Editing a nanobody against a Streptomyces dehydratase

The target was a Streptomyces dehydratase, or possibly one domain of it: MGQVLGTSADHRIDQERVDAFARVTGDDQWIHVDPGRARAAGGTIVHGHLLLSLIPVMSTEAFTVTDAVRTVNHRLDGVRFRAPVPTGEGVRGRFRLTGARPRVRDWYELVLGVEIELLDGPVVCRAVQTYLCALRT

The starting nanobody, numbered sequentially along its chain, was: QVKLQESGGGLVQPGGSLRLSCASSVPVSELVKMGWYRQAPGKQRELVAGINRNGGTNYADSVKGRFTISRDDAKNTVFLQMNSLTTEDTAVYYCNAARFWGGEQLNYWGQGTQVTVSS

Co-folded model of the target and the binder:
């Protein structure tokens, strides 16, 4: 159990992306959006929730279920933020299959262990993503 | 509805090169990811290479350094340059795309193109 399905492309998260996320969510704490003030703390950092928001795109890059025509975001569990991500760093997602089971009417549940990591390590976030997949008939 | 059409497959000797193309019926900028999978006889379909809207790429370990994926948005086309081919690269290569629409991820496949590496 825990077969690695794949790894996403690299995603660089610069200050412009952090600022855009802050504007969209309203989470504009100085540690994210104020480089001047954040300088004493070593620079700005990426929102933890921004990392989570990358999972749908990263999953499309890391793997595809051959018979699935539609995939729906169903559940996100067990989120742990392991380390801050400095603004400007790159991350990628590693996806492991931890469960698969039928639901109703040719839908299947896929449970994925997700590790988001800095390009040189370490893992900065772990989560369990569940998708529902409608299969080709 | 997104249609994907592969071309460029064929027979090639070991050590040779091929370039695969995949034309999309919609602008490639509207697809969150395009990529190539392959399936050898008796094996599962496996990821070869992917490219996202921002130009980020990922590759299977078995092809890194030998294959290069690229895209040409003006032509709505994604390419796979395959160098230093070996018999283990023999497979049907499928173009794949993903699209986010209506709260769902939609997946599309081409019909596939055969690549045969044989002396």
């Amino acid at each position: 159990m825990g077969q690695v399905l794949g790894t996403s492309a690299d995603h660089r998260i610069d200050q412009e992306r952090v600022d855009a996320f802050a504007r969209v969510t309203g989470d504009d704490q100085w540690i994210h959006v104020d480089p001047g003030r954040a300088r004493a703390a070593g620079g700005t950092i990426v929102h933890g929730h921004l990392l989570l928001s990358l999972i749908p795109v990263m999953s499309t890059e890391a793997f595809t279920v051959t018979d699935a025509v539609r995939t729906v975001n169903h559940r996100l569990d067990g989120v742990r933020f392991r380390a801050p991500v400095p603004t400007g760093e790159g991350v990628r997602g590693r996806f492991r299959l931890t469960g698969a089971r039928p639901r109703v009417r040719d839908w299947y549940e896929l449970v994925l262990g997700v590790e988001i990591e800095l390009l040189d390590g370490p893992v900065v976030c772990r989560a369990v993503q569940t998708y529902l997949c409608a299969l080709r008939t | 509805q997104v249609k994907l059409q592969e071309s460029g497959g064929g027979l090639v000797q070991p050590g040779g090169s091929l370039r695969l193309s995949c034309a999309s019926s919609v602008p490639v900028s509207e697809l969150v990811k395009m990529g190539w999978y392959r399936q050898a006889p008796g094996k599962q379909r496996e990821l070869v290479a992917g490219i996202n809207r921002n130009g980020g790429t990922n590759y299977a370990d078995s092809v890194k350094g030998r294959f290069t994926i690229s895209r040409d948005d003006a032509k709505n086309t994604v390419f796979l340059q395959m160098n230093s081919l070996t018999t283990e690269d023999t497979a049907v290569y499928y173009c794949n795309a993903a699209r986010f629409w209506g709260g769902e991820q939609l997946n599309y496949w081409g019909q596939g193109t055969q690549v045969t590496v044989s002396s």

All structures and outcomes came from computing and comparing predicted complexes, and none was measured.

When T to M at position 57 and N to K at position 58 were introduced into CDR2, the predicted complex was weaker. Binder N58 had hydrogen bonded to the backbone of target T7 and E61 while lying against S8 and A9, whereas lysine engaged only T7. The methionine, like the threonine before it, merely grazed the target. The short amide probably fitted this stretch of backbone better than lysine did.

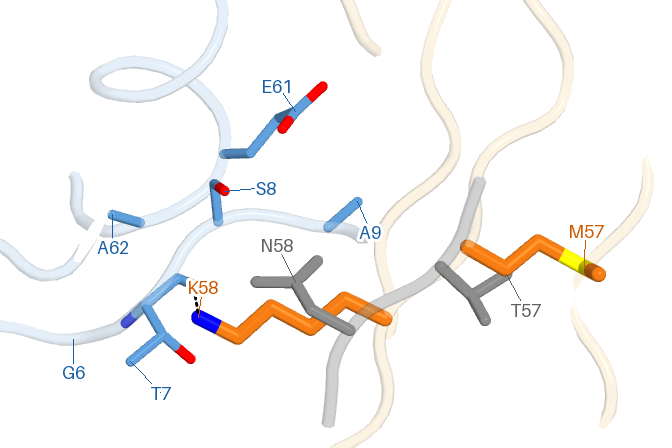
N to K at position 58 and T to M at position 57, old side chains gray and new ones orange, with target T7, S8, A9 and E61 in blue. Dashes in these pictures mark polar contacts in a single prediction; the description keeps to bonds found in a majority of the models.

The next mutant combined N to L at position 52, F to L at position 100, W to K at position 101 and L to W at position 106, and it beat the parent on predicted affinity. In CDR2, L52 gave up a hydrogen bond to target E61 but rested against both E61 and A9. In CDR3, L100 still covered target P56 and V57 while leaving T60, and binder Q105 gained hydrogen bonds to target S59 and T60, perhaps using the vacated space. The broad ring of W106 spanned target V69 and R70, where leucine had reached only R70. Position 101 made no lasting contact either way. All four edits were carried forward.

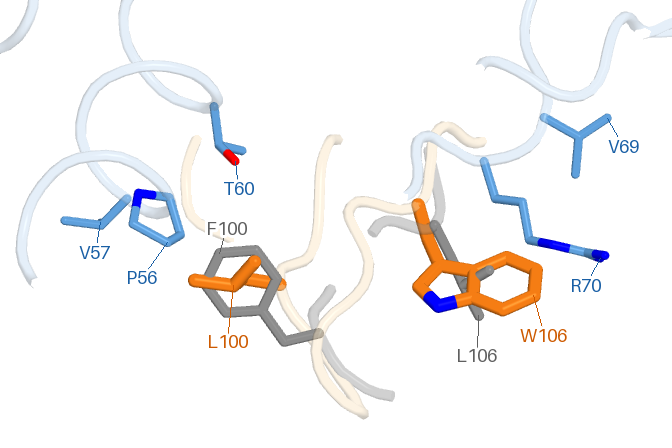
F to L at position 100 and L to W at position 106, with target P56, V57, T60, V69 and R70.

Modelling suggested that V to Y at position 32, A to T at position 98, Q to T at position 105 and N to Q at position 107 together greatly hindered recognition. The mutant could not be placed reliably. In the parent, V32 of CDR1 sat against target V57, T60 and E61, while binder Q105 and N107 paired backbone to backbone with target T71 and V69. Tyrosine may have crowded the target helix, or threonine may have lacked the reach of Q105.

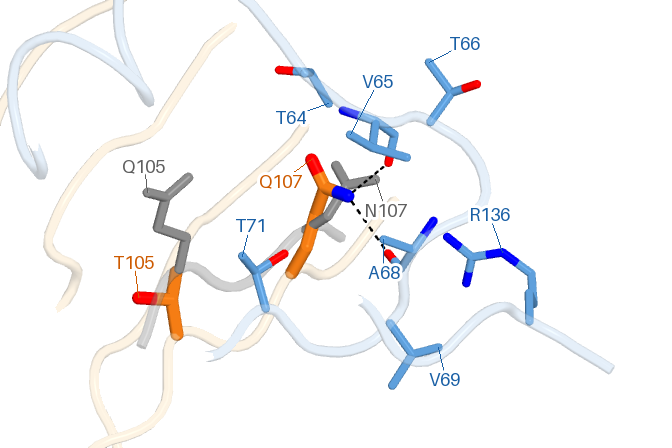
Q to T at position 105 and N to Q at position 107, with target V65, A68, V69 and T71.

Combining V to L at position 32, L to I at position 52, A to S at position 98 and N to H at position 107 was predicted to make the binder far less potent than the parent. Again no dependable complex emerged. Binder N107 had hydrogen bonded to the target backbone at V65 and A68, a geometry that a histidine ring might not reproduce, though any of the edits could have contributed.

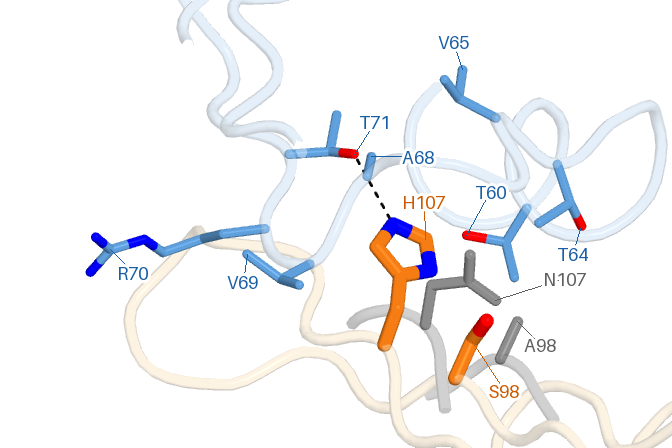
N to H at position 107 and A to S at position 98, with target T60, T64, V65 and A68.

The mutant with L to F at position 100 and W to L at position 106 was predicted to bind much worse. These reversions put phenylalanine back against target T60 and withdrew position 106 from target V69. Binder Q105 also lost its hydrogen bond to target S59. At least one of L100 and W106 therefore mattered to the parent.

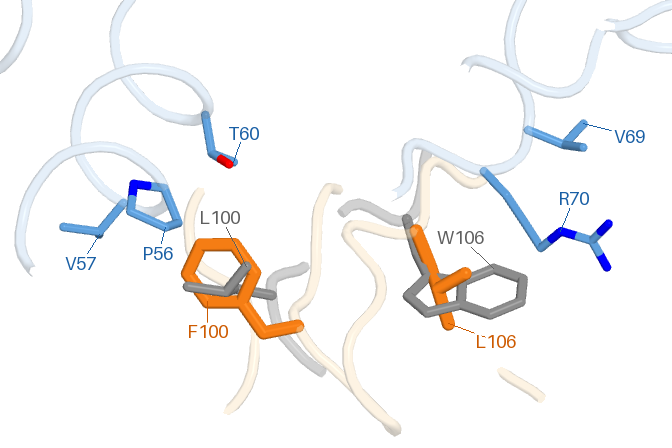
L to F at position 100 and W to L at position 106, with target P56, V57, T60, V69 and R70.

With V to A at position 32 and L to F at position 100, the computed complex was far weaker, and its arrangement was uncertain. Binder V32 and L100 had both leaned on V57 in the target helix. Shrinking one while enlarging the other plausibly spoiled their joint fit.

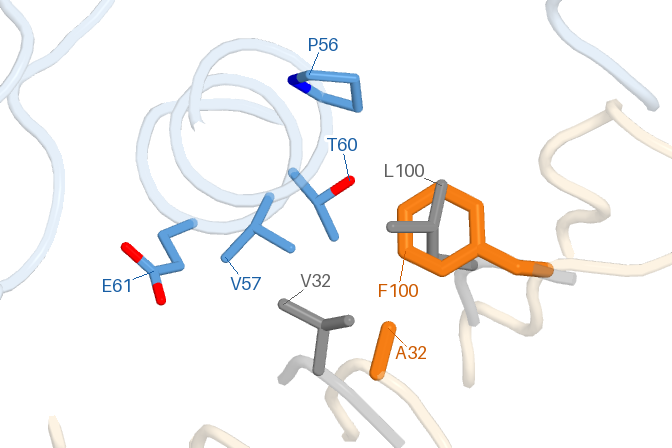
L to F at position 100 and V to A at position 32, with target P56, V57, T60 and E61.

Against the parent, the mutant with L to M at position 52 and L to F at position 100 lost heavily on predicted affinity. Both new side chains kept the same target partners, so direct packing did not explain it. Elsewhere, binder Q105 lost hydrogen bonds to target S59 and Y131, and binder N107 lost its bond to target V65. A new bond from binder N54 to the backbone of target D10 evidently did not compensate.

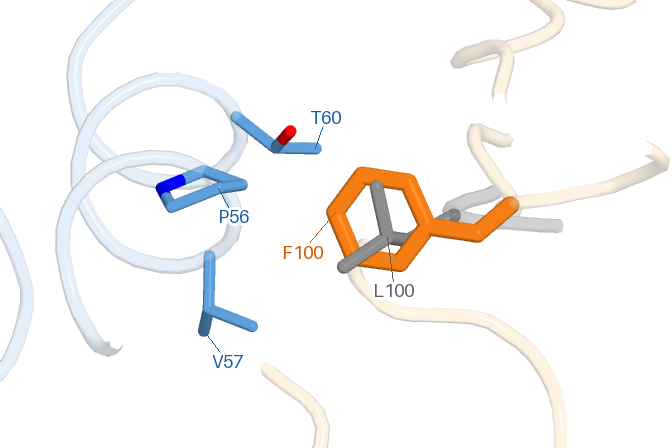
L to F at position 100, with target P56, V57 and T60.

The model suggested that L to R at position 100 with W to N at position 106 severely hindered recognition. Arginine stayed against target P56 and V57 and added hydrogen bonds to P56 and T60, but asparagine only brushed target V69 and R70. Binder Q105 again let go of target S59 and Y131. The added polar contacts seemed a poor exchange for the surface that tryptophan had covered.

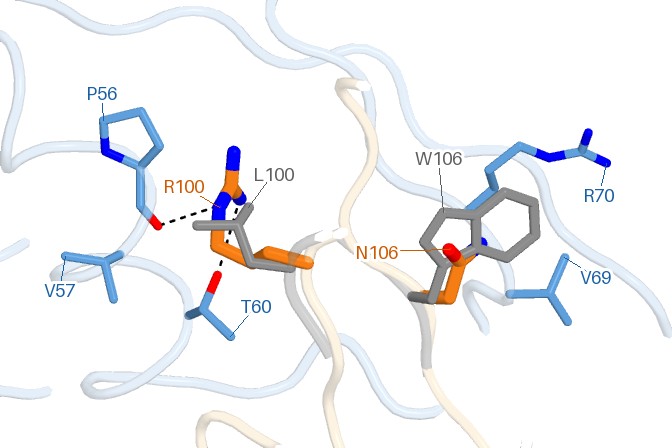
L to R at position 100 and W to N at position 106, with target P56, T60, V69 and R70.

Together, R to Y at position 53, L to I at position 100, E to V at position 104 and N to Y at position 107 were expected to leave the binder much less potent. There was no trustworthy structure to inspect. Valine could not have kept the salt bridge from binder E104 to target R70, and tyrosine at 107 may have been too bulky for the target loop around V65 and A68.

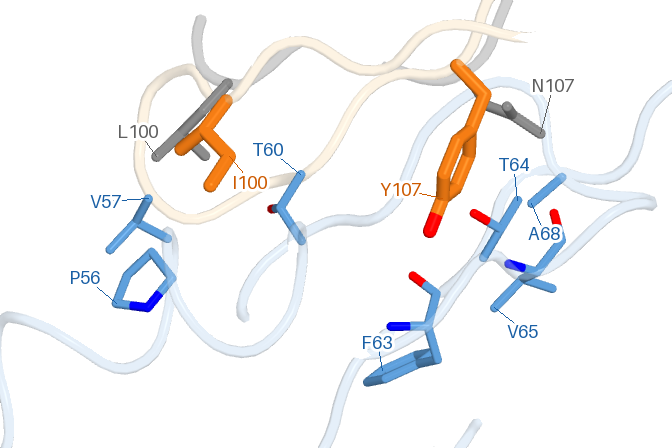
N to Y at position 107 and L to I at position 100, overlaid on the parent's pose, with target P56, V57, V65 and A68.

The mutant with G to D at position 56 and A to L at position 98 was predicted to bind better. Near the base of CDR3, alanine had hardly reached target T60, whereas leucine lay against both T60 and T64. Binder D56 only skimmed target A9, so filling space beside the threonines was the likelier cause, though neither edit was tested alone. The gain came despite binder Q105 losing its bonds to target S59 and Y131, which suggested those were dispensable. This mutant became the parent.

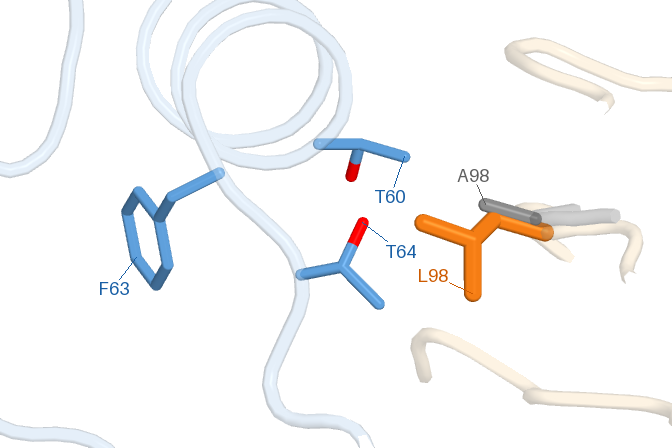
A to L at position 98, with target T60, F63 and T64.

When L to K at position 52, N to D at position 54, N to G at position 96 and L to Q at position 98 were introduced, the modelled complex was much weaker. Binder K52 lay against target A9 and E61 without forming a salt bridge, and binder Q98 kept target T64 but lost T60. Binder D54 stayed peripheral, and G96 lost a faint contact with target T64. Replacing both leucines with polar side chains may have made the interface costlier to strip of water.

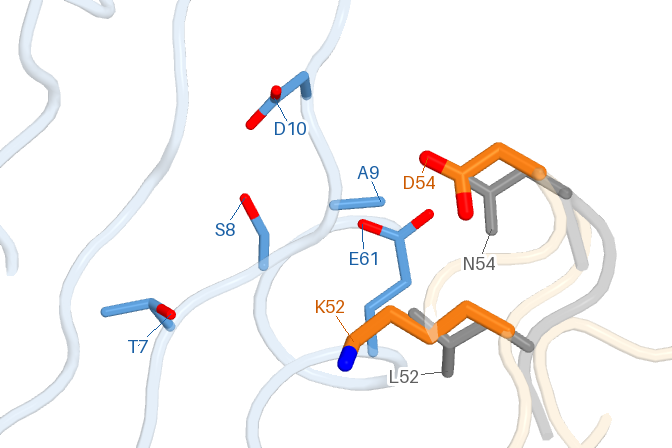
L to K at position 52 and N to D at position 54, with target A9, D10 and E61.

Set against the parent, L to P at position 52 with L to F at position 98 lost badly on computed affinity. The model found no convincing placement. Proline might have distorted CDR2, or a rigid phenyl ring might have overfilled the space that leucine occupied beside target T60 and T64.

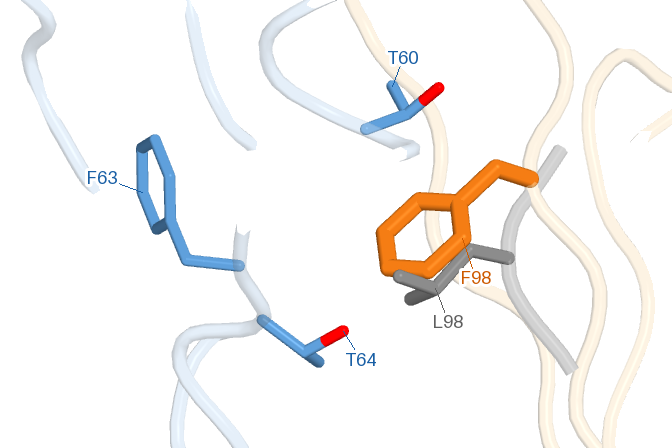
L to F at position 98, with target T60, F63 and T64.

Modelling indicated that V to I at position 32, N to L at position 96, L to M at position 100 and N to S at position 107 strongly impaired recognition. Binder I32 and L96 behaved much like their predecessors, but M100 lost target V57 and binder L98 slipped off target T64. The short S107 kept hydrogen bonds to target A68 and V69 while losing those to V65 and R136. Several modest losses probably added up.

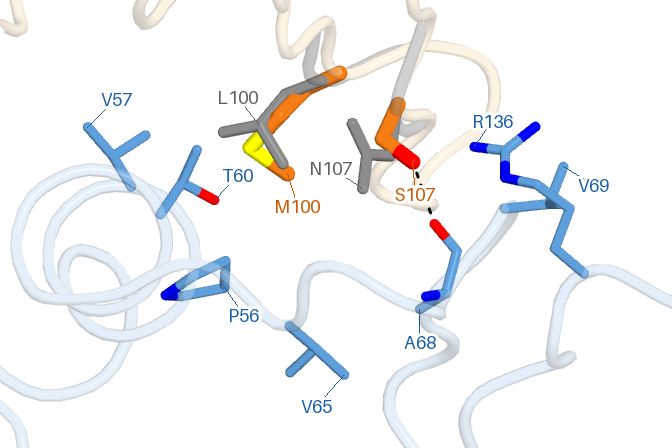
N to S at position 107 and L to M at position 100, with target P56, V57, V65, A68 and V69.

L to M at position 31 with N to Q at position 107 was predicted to make the binder more potent than the parent. Glutamine, longer by a methylene, kept the hydrogen bonds to the backbone of target V65, A68 and V69, and now also bonded to and rested against T66. The bond to target R136 went, and binder R45 came near that like charge. Since position 31 had no steady contact, glutamine was the more plausible contributor, and its earlier loss probably reflected the accompanying edits. Both edits were kept.

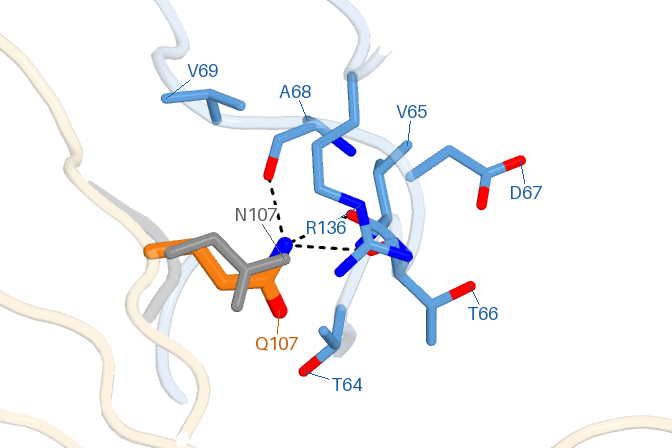
N to Q at position 107, with target V65, T66, A68, V69 and R136.

The mutant with V to G at position 32 and L to I at position 100 bound far worse in the model. Both positions lost their hold on the target helix, where together they had covered P56, V57 and T60. Binder K33, L98 and Q105 shed contacts too, suggesting that this nonpolar pair helped seat its neighbours.

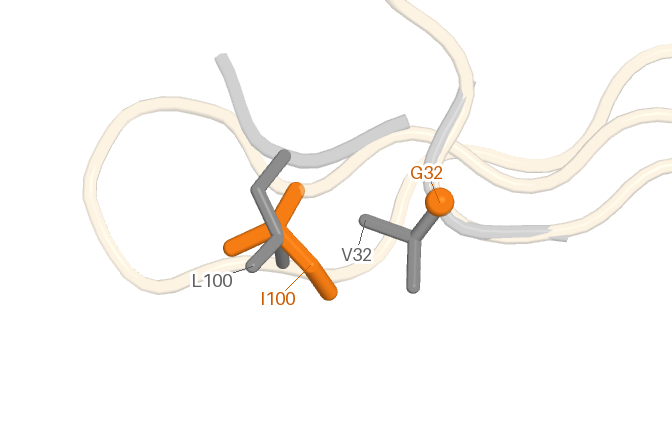
L to I at position 100 and V to G at position 32, with the parent overlaid on the mutant's pose.

With L to F at position 52 and L to P at position 100, the predicted complex was much weaker. Phenylalanine met target E61 as leucine had, but proline lost target P56 and V57, and the unedited binder V32 also came away from the helix. That pointed to proline, which has little reach and constrains the backbone.

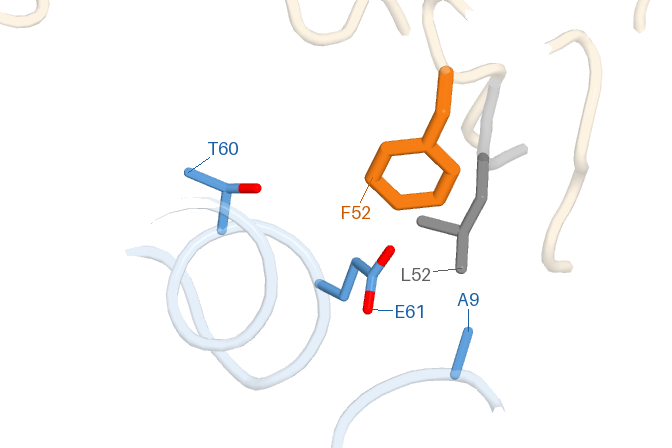
L to F at position 52, with target A9, T60 and E61.

Compared with the parent, L to Y at position 52 with L to V at position 100 fell far behind on predicted affinity. Tyrosine reached target A9 and hydrogen bonded to the backbone of E61, while the shorter valine held target V57 but lost P56. Binder K33 lost its bonds to target T60, F63 and T64. Binder Q105 regained target S59 and Y131, apparently too little to offset the losses.

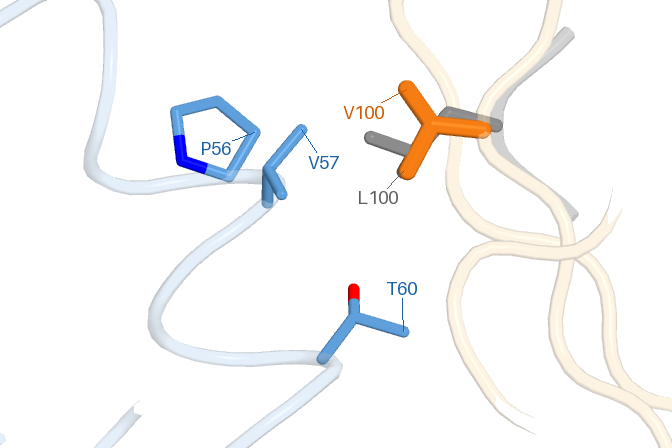
L to V at position 100, with target P56, V57 and T60.

The model suggested that N to I at position 54 with Q to W at position 107 greatly hindered recognition. No reliable binding mode emerged. Binder N54 had only grazed target A9, so suspicion fell on tryptophan, whose large ring could hardly mimic glutamine's bonding to the target loop.

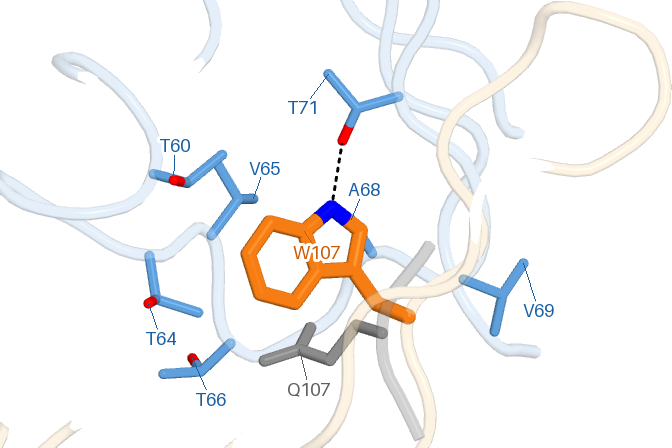
Q to W at position 107, with target V65, T66, A68 and V69.

The best design was the mutant that gained M31 and Q107 on top of L52, D56, L98, L100, K101 and W106, and it was predicted to bind far better than the start. Its sequence was: QVKLQESGGGLVQPGGSLRLSCASSVPVSEMVKMGWYRQAPGKQRELVAGILRNGDTNYADSVKGRFTISRDDAKNTVFLQMNSLTTEDTAVYYCNALRLKGGEQWQYWGQGTQVTVSS

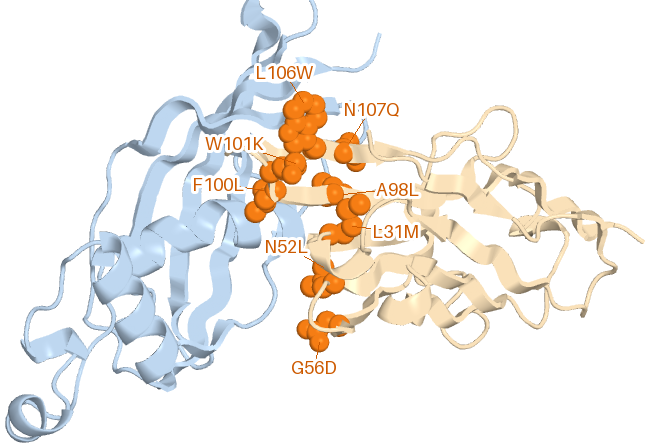
The whole final complex, target pale blue and binder pale orange, with side chains that differ from the start as orange spheres.

Along the target's helix and the loop after it, the predictions favored medium-sized aliphatic side chains: binder L100 on target P56 and V57, V32 on V57 and T60, L98 on T60 and T64, and L52 on E61. Beside them, binder K33 supplied hydrogen bonds to target T60, F63 and T64. Along the target strand they favored backbone pairing through binder Q105 and Q107, with a broad aromatic at 106 over target V69 and R70 and an acid at 104 facing R70. Position 107 did best with an amide that could reach the backbone of target V65, T66 and A68.

The predictions argued against replacing the leucines at binder positions 52 and 100, even conservatively, and against resizing V32, putting a polar or aromatic residue at 98, shrinking W106, or placing a ring at 107. Those edits always came with others, so each warning is an inference. Overall, the favored designs kept close nonpolar packing and backbone pairing together, and extra hydrogen bonds did not rescue mutants that gave up that fit.